# Substitutions in a minibinder against Paenibacillus phosphoglycolate phosphatase

The target is phosphoglycolate phosphatase from Paenibacillus.

Target sequence: MPVKGIIFDMDNTLLQSRIDFAAMKRHIYEHLTDLRLLGADFPLHEHTSATMIEHAREAGLTETGYTEVMGIAAQHELRGMEGAGLEPGARELLETLRGTYTLAVVTNNSCIAAVKALQLTGIEDRFGLIAGREQMTALKPSPSGFLHVLEQFPHIRREEWISVGDSWIDGKGSIGAGLAFISYKTGMDVMRSKGVEPAGRIDALEELTAWLAAWEDLR

Starting binder sequence: MSEEIKKRIEEAVKEVYKRSKGRMTEQQAKMLGVSLAFFVDYFVSSGLSEEEAFREALKLLRRLPV

Predicted starting complex, target first:
Amino acid sequence: MPVKGIIFDMDNTLLQSRIDFAAMKRHIYEHLTDLRLLGADFPLHEHTSATMIEHAREAGLTETGYTEVMGIAAQHELRGMEGAGLEPGARELLETLRGTYTLAVVTNNSCIAAVKALQLTGIEDRFGLIAGREQMTALKPSPSGFLHVLEQFPHIRREEWISVGDSWIDGKGSIGAGLAFISYKTGMDVMRSKGVEPAGRIDALEELTAWLAAWEDLR
Amino acid sequence: MSEEIKKRIEEAVKEVYKRSKGRMTEQQAKMLGVSLAFFVDYFVSSGLSEEEAFREALKLLRRLPV
């Protein structure tokens, strides 16, 4: 099956993120604890911000509370945005893929922060779609953001998409949407420990073109 | 942030929500509004007037899917 679309994660896949994810997670944790949605013994080290927020939603986080939490996330995203640089090989890869593939981004960041970060690094215009959390019903590892992309390009069949990301949440979300997933830098054993089976792994972004050629020859 | 700019943020978000034709939920629109407000504050702290900051934030909205 030929590939026609490629979905990228943003932070630590296309961009060298400057978001302090540990500080963001702690800030959200403190807020949720103040709302009495998490106990003092909540296993913070076992959660990402996304999985912690979903736990809180199951525990009764209101729509207003969810919006407040996303405001906290937005603050941290804004602070990290100015310092972001491109991952090595990102610009060159996107030039190579241009005209052949439909390119999209799916990120747990606010879509406004994502657009701005991609503008500041000079690659925003390479994507037909930049989907942030405002296009999701739930954060990755939920497939909702990936399903949103599929809906926006109905002429591209689900089997003609691949996704690329560095985190197990990208893998779980994209595979849950029925897409093949390529791990960027993260080892296969790490992905499998989270229940994710990537279709492949690349250690540098420029390796993606060779991977695509091999993938399309086998299918 | 002035009440005038807050109202204009709400109006801009309502236009995006309406244009989405049901693809965007009310909660997603509220989250967008919160993010936009933080961007206005960010641009003001970078030296822009509130009016300039709002116009810069609106440019970002024009790039968003609905």
């Amino acid at each position: 099956m030929p590939v026609k679309g490629i979905i990228f994660d943003m932070d630590n896949t296309l961009l060298q993120s400057r978001i302090d994810f540990a500080a963001m997670k702690r800030h959200i944790y403190e807020h949720l604890t103040d709302l009495r949605l998490l106990g003092a013994d909540f296993p913070l080290h076992e959660h990402t911000s996304a999985t912690m927020i979903e736990h809180a939603r199951e525990a009764g986080l209101t729509e207003t509370g969810y919006t407040e939490v996303m405001g906290i996330a937005a603050q941290h995203e804004l602070r990290g945005m100015e310092g972001a640089g491109l991952e090595p090989g990102a610009r060159e890869l996107l030039e190579t893929l241009r005209g052949t593939y439909t390119l999209a981004v799916v990120t747990n960041n606010s879509c406004i922060a994502a657009v701005k970060a991609l503008q500041l690094t000079g690659i925003e215009d390479r994507f037909g779609l930049i989907a942030g959390r405002e296009q999701m019903t739930a954060l990755k590892p939920s497939p909702s953001g990936f399903l949103h992309v599929l809906e926006q390009f109905p002429h591209i069949r689900r089997e003609e998409w691949i996704s690329v990301g560095d985190s197990w949440i990208d893998g779980k979300g994209s595979i849950g949407a029925g897409l093949a997933f390529i791990s960027y830098k993260t080892g296969m054993d790490v992905m499998r420990s989270k229940g994710v089976e990537p279709a492949g792994r690349i250690d540098a972004l420029e390796e993606l073109t060779a991977w695509l050629a091999a993938w399309e020859d086998l299918r | 942030m002035s009440e005038e700019i807050k109202k204009r943020i709400e109006e801009a978000v309502k236009e995006v929500y309406k244009r989405s034709k049901g693809r965007m939920t009310e909660q997603q629109a509220k989250m967008l509004g919160v993010s936009l407000a933080f961007f206005v504050d960010y641009f003001v702290s970078s030296g822009l007037s509130e009016e300039e900051a709002f116009r810069e934030a609106l440019k970002l909205l024009r790039r968003l899917p609905v």

All structures and binding effects described here are computed rather than measured, and they may be mistaken.

## L60R

The first design models L60R, which appears to impair binding severely. In the starting binder, the initial parent, L60 on helix 3 rests against target I112 and K116. With arginine, the binder has no reliable placement. A likely reason is that a long, positively charged side chain suits neither the nonpolar isoleucine nor the like-charged lysine.

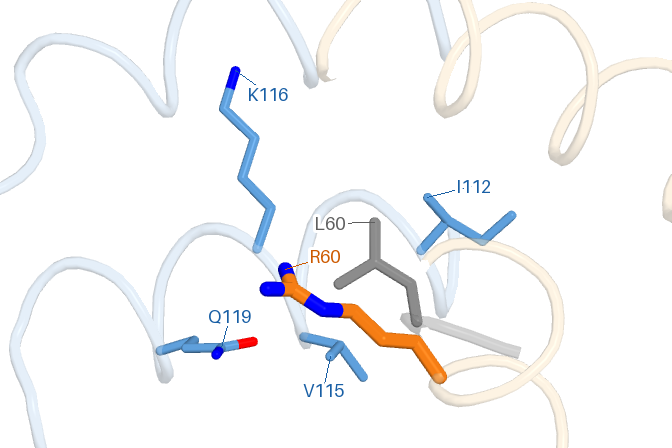
L60R beside target I112, V115, K116 and Q119, with the old side chain gray, the new one orange and target residues blue. Each close-up shows one of several predicted models, with close polar atoms joined by dashes; only those that persist from model to model count as bonds in the text.

## F39Y

Variant F39Y is predicted to be a much weaker binder than the parent. F39 on helix 2 sits among target L78, M81, I112, A113 and K116. Tyrosine keeps all but A113, while other contacts disappear, including the hydrogen bond from binder Y42 to target E82. This largely nonpolar pocket probably accommodates the added hydroxyl poorly.

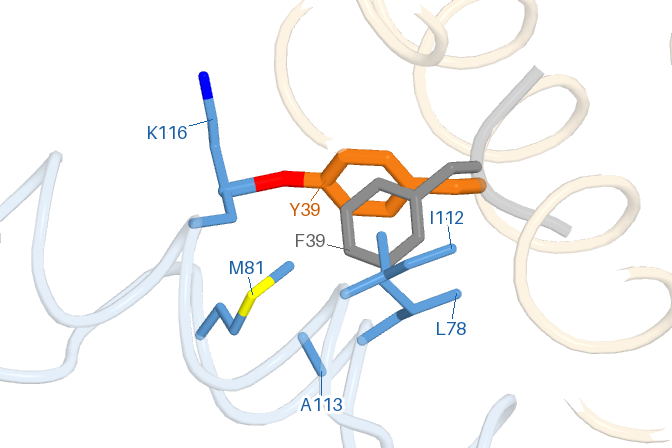
F39Y among target L78, M81, I112, A113 and K116.

## Q27Y+R63I

Predicted affinity for Q27Y+R63I falls sharply. In the parent, Q27 on helix 2 hydrogen-bonds to the backbone of target E63, and R63 on helix 3 forms a salt bridge with target E124. The variant yields no dependable complex. Isoleucine cannot pair with a charge and tyrosine may be too bulky, but their effects cannot be separated.

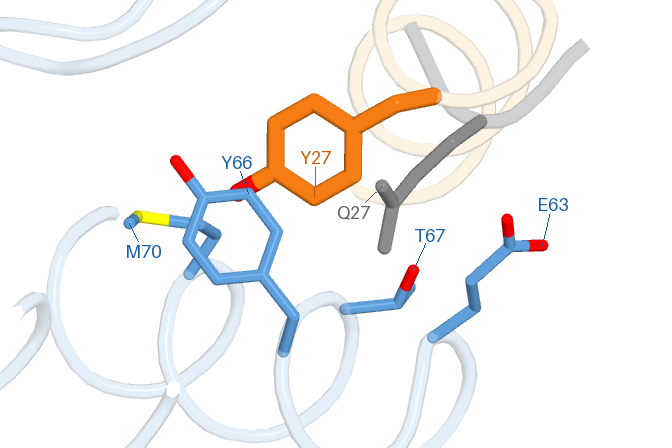
Q27Y, superimposed on the parent's pose, near target E63, Y66, T67 and M70.

## F39A+F43V

Our model suggests that F39A+F43V hinders recognition of the target. Alanine retains only target L78 from the pocket that F39 fills, and valine, one helical turn along, loses the contact of F43 with target K116. Removing both rings plausibly leaves too little nonpolar surface buried.

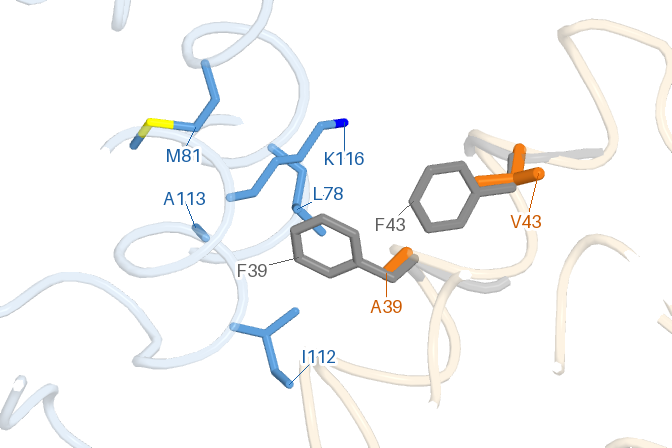
F39A+F43V facing target L78, M81, I112, A113 and K116.

## M31I

For binding to the target, M31I is predicted to be beneficial. Both side chains at this helix 2 position contact target Y66, M70 and E134, so the contacts alone do not explain the gain. The less flexible isoleucine may give up less freedom on binding. This design becomes the parent.

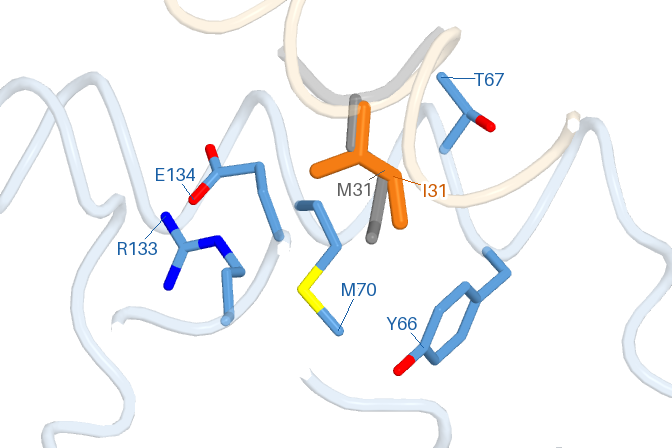
M31I against target Y66, M70 and E134.

## L32Q

Modeled next is L32Q, which appears to weaken binding greatly. L32 on helix 2 lies against target I112 and E134, whereas the glutamine variant cannot be docked with confidence. A polar amide here may shed water without finding hydrogen bonds to compensate.

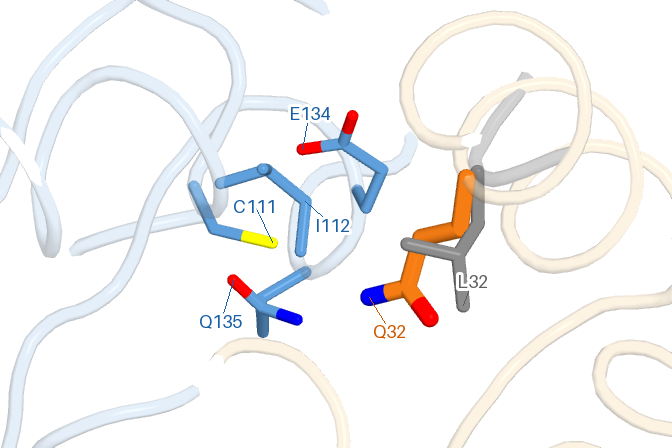
L32Q, overlaid on the parent's pose, near target C111, I112, E134 and Q135.

## I31Y+R63N

Variant I31Y+R63N behaves in the model as a badly compromised binder. Tyrosine keeps target M70 and E134 but loses Y66. Asparagine only grazes the target, giving up the arginine's salt bridge to target E124 and its hydrogen bonds to the backbone of E124 and F127. Both designs that replace R63 fare poorly, which suggests that its reach and charge matter, although neither isolates it.

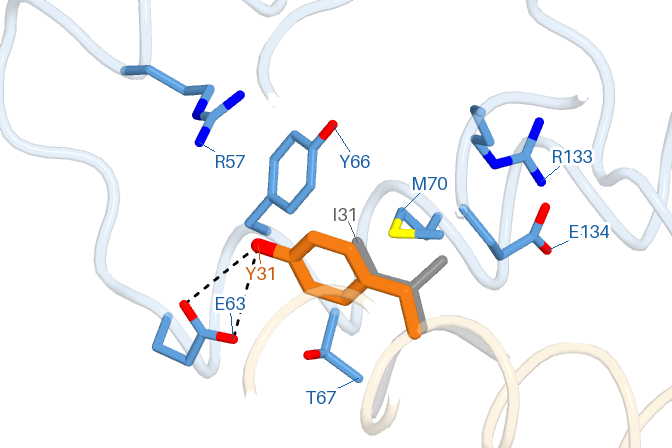
I31Y near target Y66, M70, R133 and E134.

## L32I

Predicted affinity for the L32I variant goes down. Isoleucine still meets target E134 but no longer reaches I112, and binder R63 loses its hydrogen bonds to the target backbone. Taken with L32Q, this suggests that the site is sensitive to shape as well as polarity, since isoleucine branches closer to the main chain than leucine does.

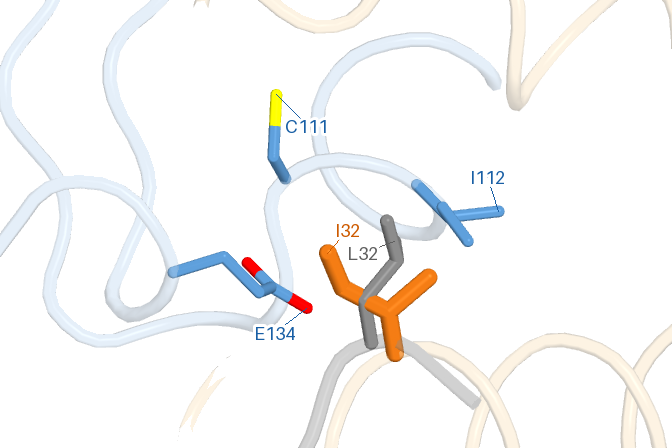
L32I beside target C111, I112 and E134.

## Q27H

Our model suggests that Q27H weakens recognition of the target. Like glutamine, histidine touches target E63 and Y66 and hydrogen-bonds to T67 and the E63 backbone. The unchanged contacts leave the decline unexplained.

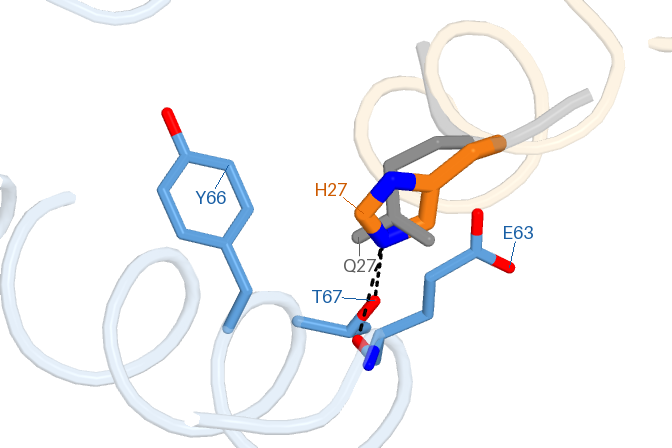
Q27H next to target E63, Y66 and T67.

## Y42H+L64V

For binding to the target, Y42H+L64V is predicted to be highly beneficial. On helix 2, histidine preserves the tyrosine's contact with target L78 and hydrogen bond to E82, but not its contact with M81. In the binder's C-terminal loop, valine keeps target C111 and releases I112. The backbone of neighboring binder P65 gains a hydrogen bond to target Q135, while binder S35 loses one to target E134.

The smaller side chains may let the helix and loop settle more comfortably, though neither substitution can be credited alone. Both join M31I in the new parent.

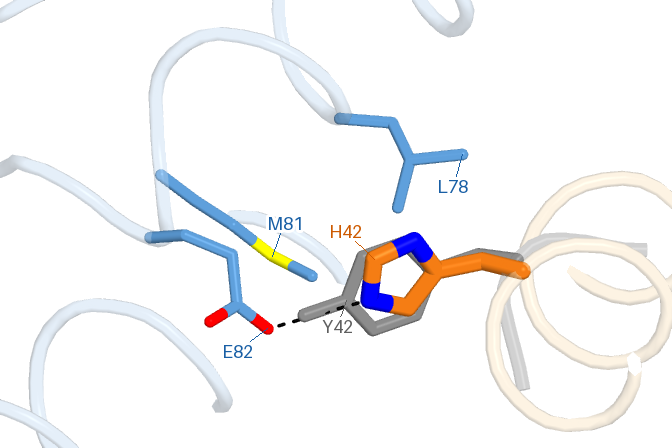
Y42H beside target L78, M81 and E82.

## L60A+L61A

This design models L60A+L61A on helix 3, and it appears to impair binding. A60 retains the leucine's contacts with target I112, V115 and K116, and A61 touches I112 where L61 has no consistent partner. However, binder P65 loses its contact with target I130 and its bond to Q135. Trimming both leucines may alter how the helix supports the following loop.

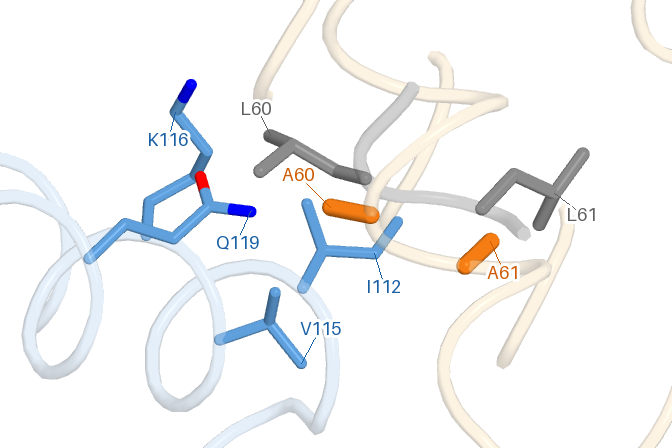
L60A+L61A near target I112, V115, K116 and Q119.

## M24Y

Variant M24Y is computed to be a poorer binder. M24, in a loop ahead of helix 2, only brushes target E134 and Q135. Tyrosine forms a hydrogen bond to Q135, but binder P65 loses its own bond to that residue, and binder L36 leaves target I112. The new bond seems to come at the expense of existing interactions.

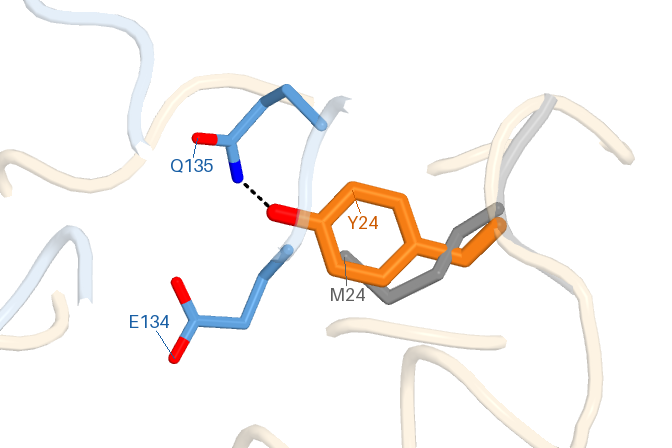
M24Y beside target E134 and Q135.

## I31K+F38Q

Predicted affinity for I31K+F38Q drops steeply. Lysine bonds to the backbone of target M136 but abandons Y66 and M70. Farther along helix 2, glutamine contacts target G71 and A74 where F38 contacts G71 and Q75. Binder Q27 also loses both hydrogen bonds. Replacing two hydrophobic side chains with polar ones probably loosens this face of the helix, with each one's share unknown.

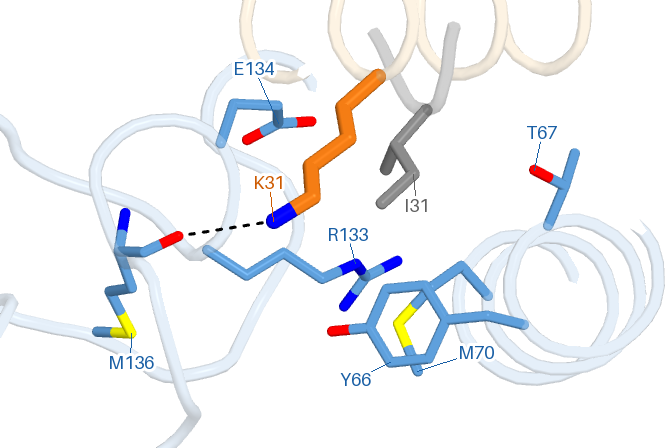
I31K among target Y66, M70, E134 and M136.

## L60A

Our model suggests that L60A alone has little effect on recognition. Alanine keeps target I112 and V115 and loses K116, which forms a salt bridge with binder E56. Position 60 thus appears to tolerate a small nonpolar residue, though not arginine. By inference, the decline with L60A+L61A arises from L61A or from the combination. The parent retains L60.

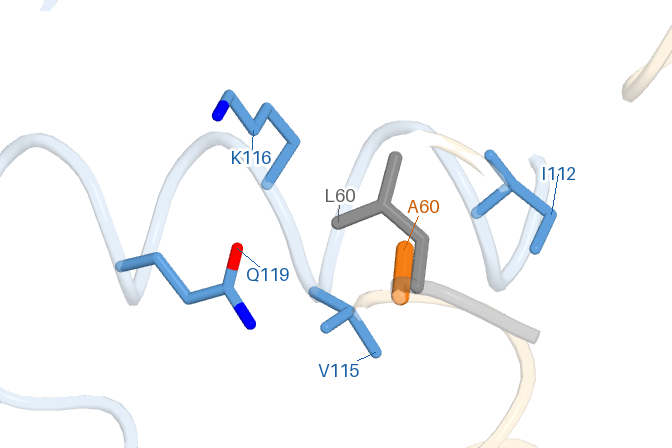
L60A facing target I112, V115, K116 and Q119.

## Q27L

For predicted binding, Q27L is essentially inconsequential. Leucine stays against target E63 and Y66 but cannot make the glutamine's hydrogen bonds to T67 and the E63 backbone. Those bonds may contribute little net energy, or nonpolar contact may compensate for them. The substitution is not carried forward.

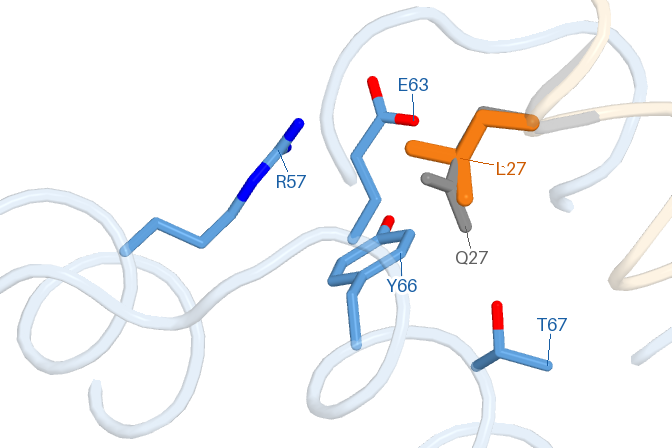
Q27L near target R57, E63, Y66 and T67.

## Q27L+V66Q

When Q27L+V66Q is modeled, binding appears largely unaffected. Leucine again keeps the packing without the hydrogen bonds. At the binder's C-terminus, valine and glutamine alike only skim target H148 and Q152, which may be why the change in polarity matters so little. The parent stays as it is.

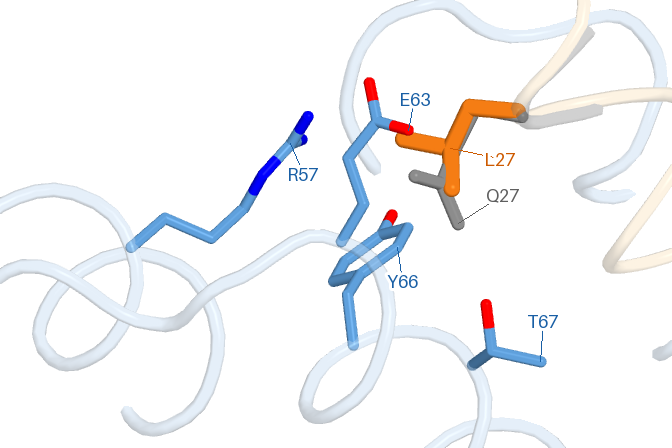
Q27L in the paired design, with target R57, E63, Y66 and T67.

## V34H

Variant V34H behaves as a weaker binder in the prediction. V34 on helix 2 makes only glancing contact with target T67 and G71. Histidine engages T67 more fully, but binder Q27 loses its bond to that residue and binder F39 loses target M81 and A113. Similar losses occur in neutral designs, so they do not fully explain the result. The larger ring may crowd the opposing helix.

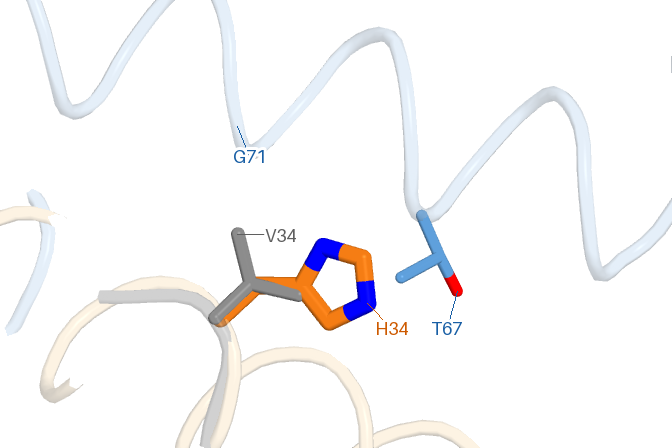
V34H opposite target T67 and G71.

## F38Y+H42F

Predicted affinity for F38Y+H42F stays about the same. Tyrosine keeps target G71 and Q75 and adds a hydrogen bond to Q75. Phenylalanine forfeits the histidine's bond to target E82 but adds contacts with R79 and M81. The gains and losses may offset each other, and neither substitution is retained.

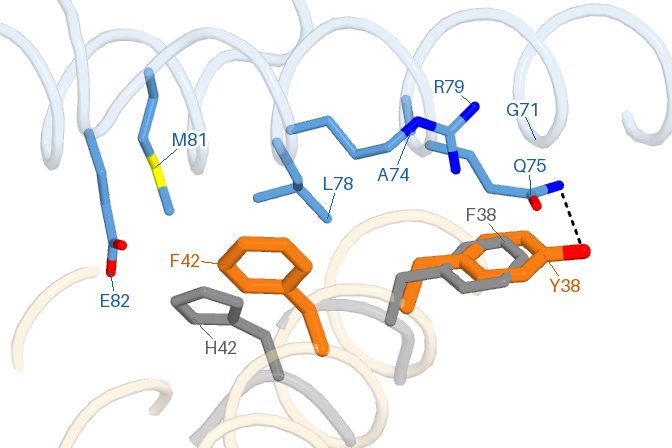
F38Y+H42F along target G71, Q75, L78, R79, M81 and E82.

## M31I+Y42H+L64V

The best design overall is M31I+Y42H+L64V. It is predicted to bind far better than the starting design, and its interface is modeled with confidence.

Final binder sequence: MSEEIKKRIEEAVKEVYKRSKGRMTEQQAKILGVSLAFFVDHFVSSGLSEEEAFREALKLLRRVPV

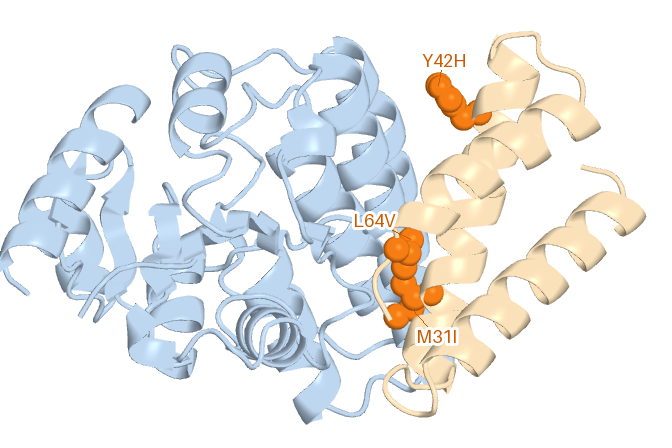
The whole complex, with the target pale blue, the binder pale orange and the M31I, Y42H and L64V side chains as orange spheres.

## What the predictions favor

The predictions favor a closely fitted hydrophobic face on binder helix 2. This means phenylalanine at 39 in the pocket around target L78, M81 and I112, isoleucine at 31 against target Y66 and M70, and leucine at 32 beside target E134. An aromatic ring at 38 and the compact valine at 34 also appear suitable.

Around that face, they favor histidine at 42 near target E82 together with valine at 64 on target C111. Arginine at 63, paired with target E124, and leucine at 61 seem worth keeping, although that evidence comes from paired substitutions. There is room for alanine at 60, leucine at 27 and, alongside the latter, glutamine at 66.

The substitutions to avoid, by these predictions, put a hydroxyl on the ring at 39, an amide or an early branch at 32, arginine at 60, histidine at 27 or 34, or tyrosine at 24. On this target, side-chain fit appears to be a better guide than added hydrogen bonds.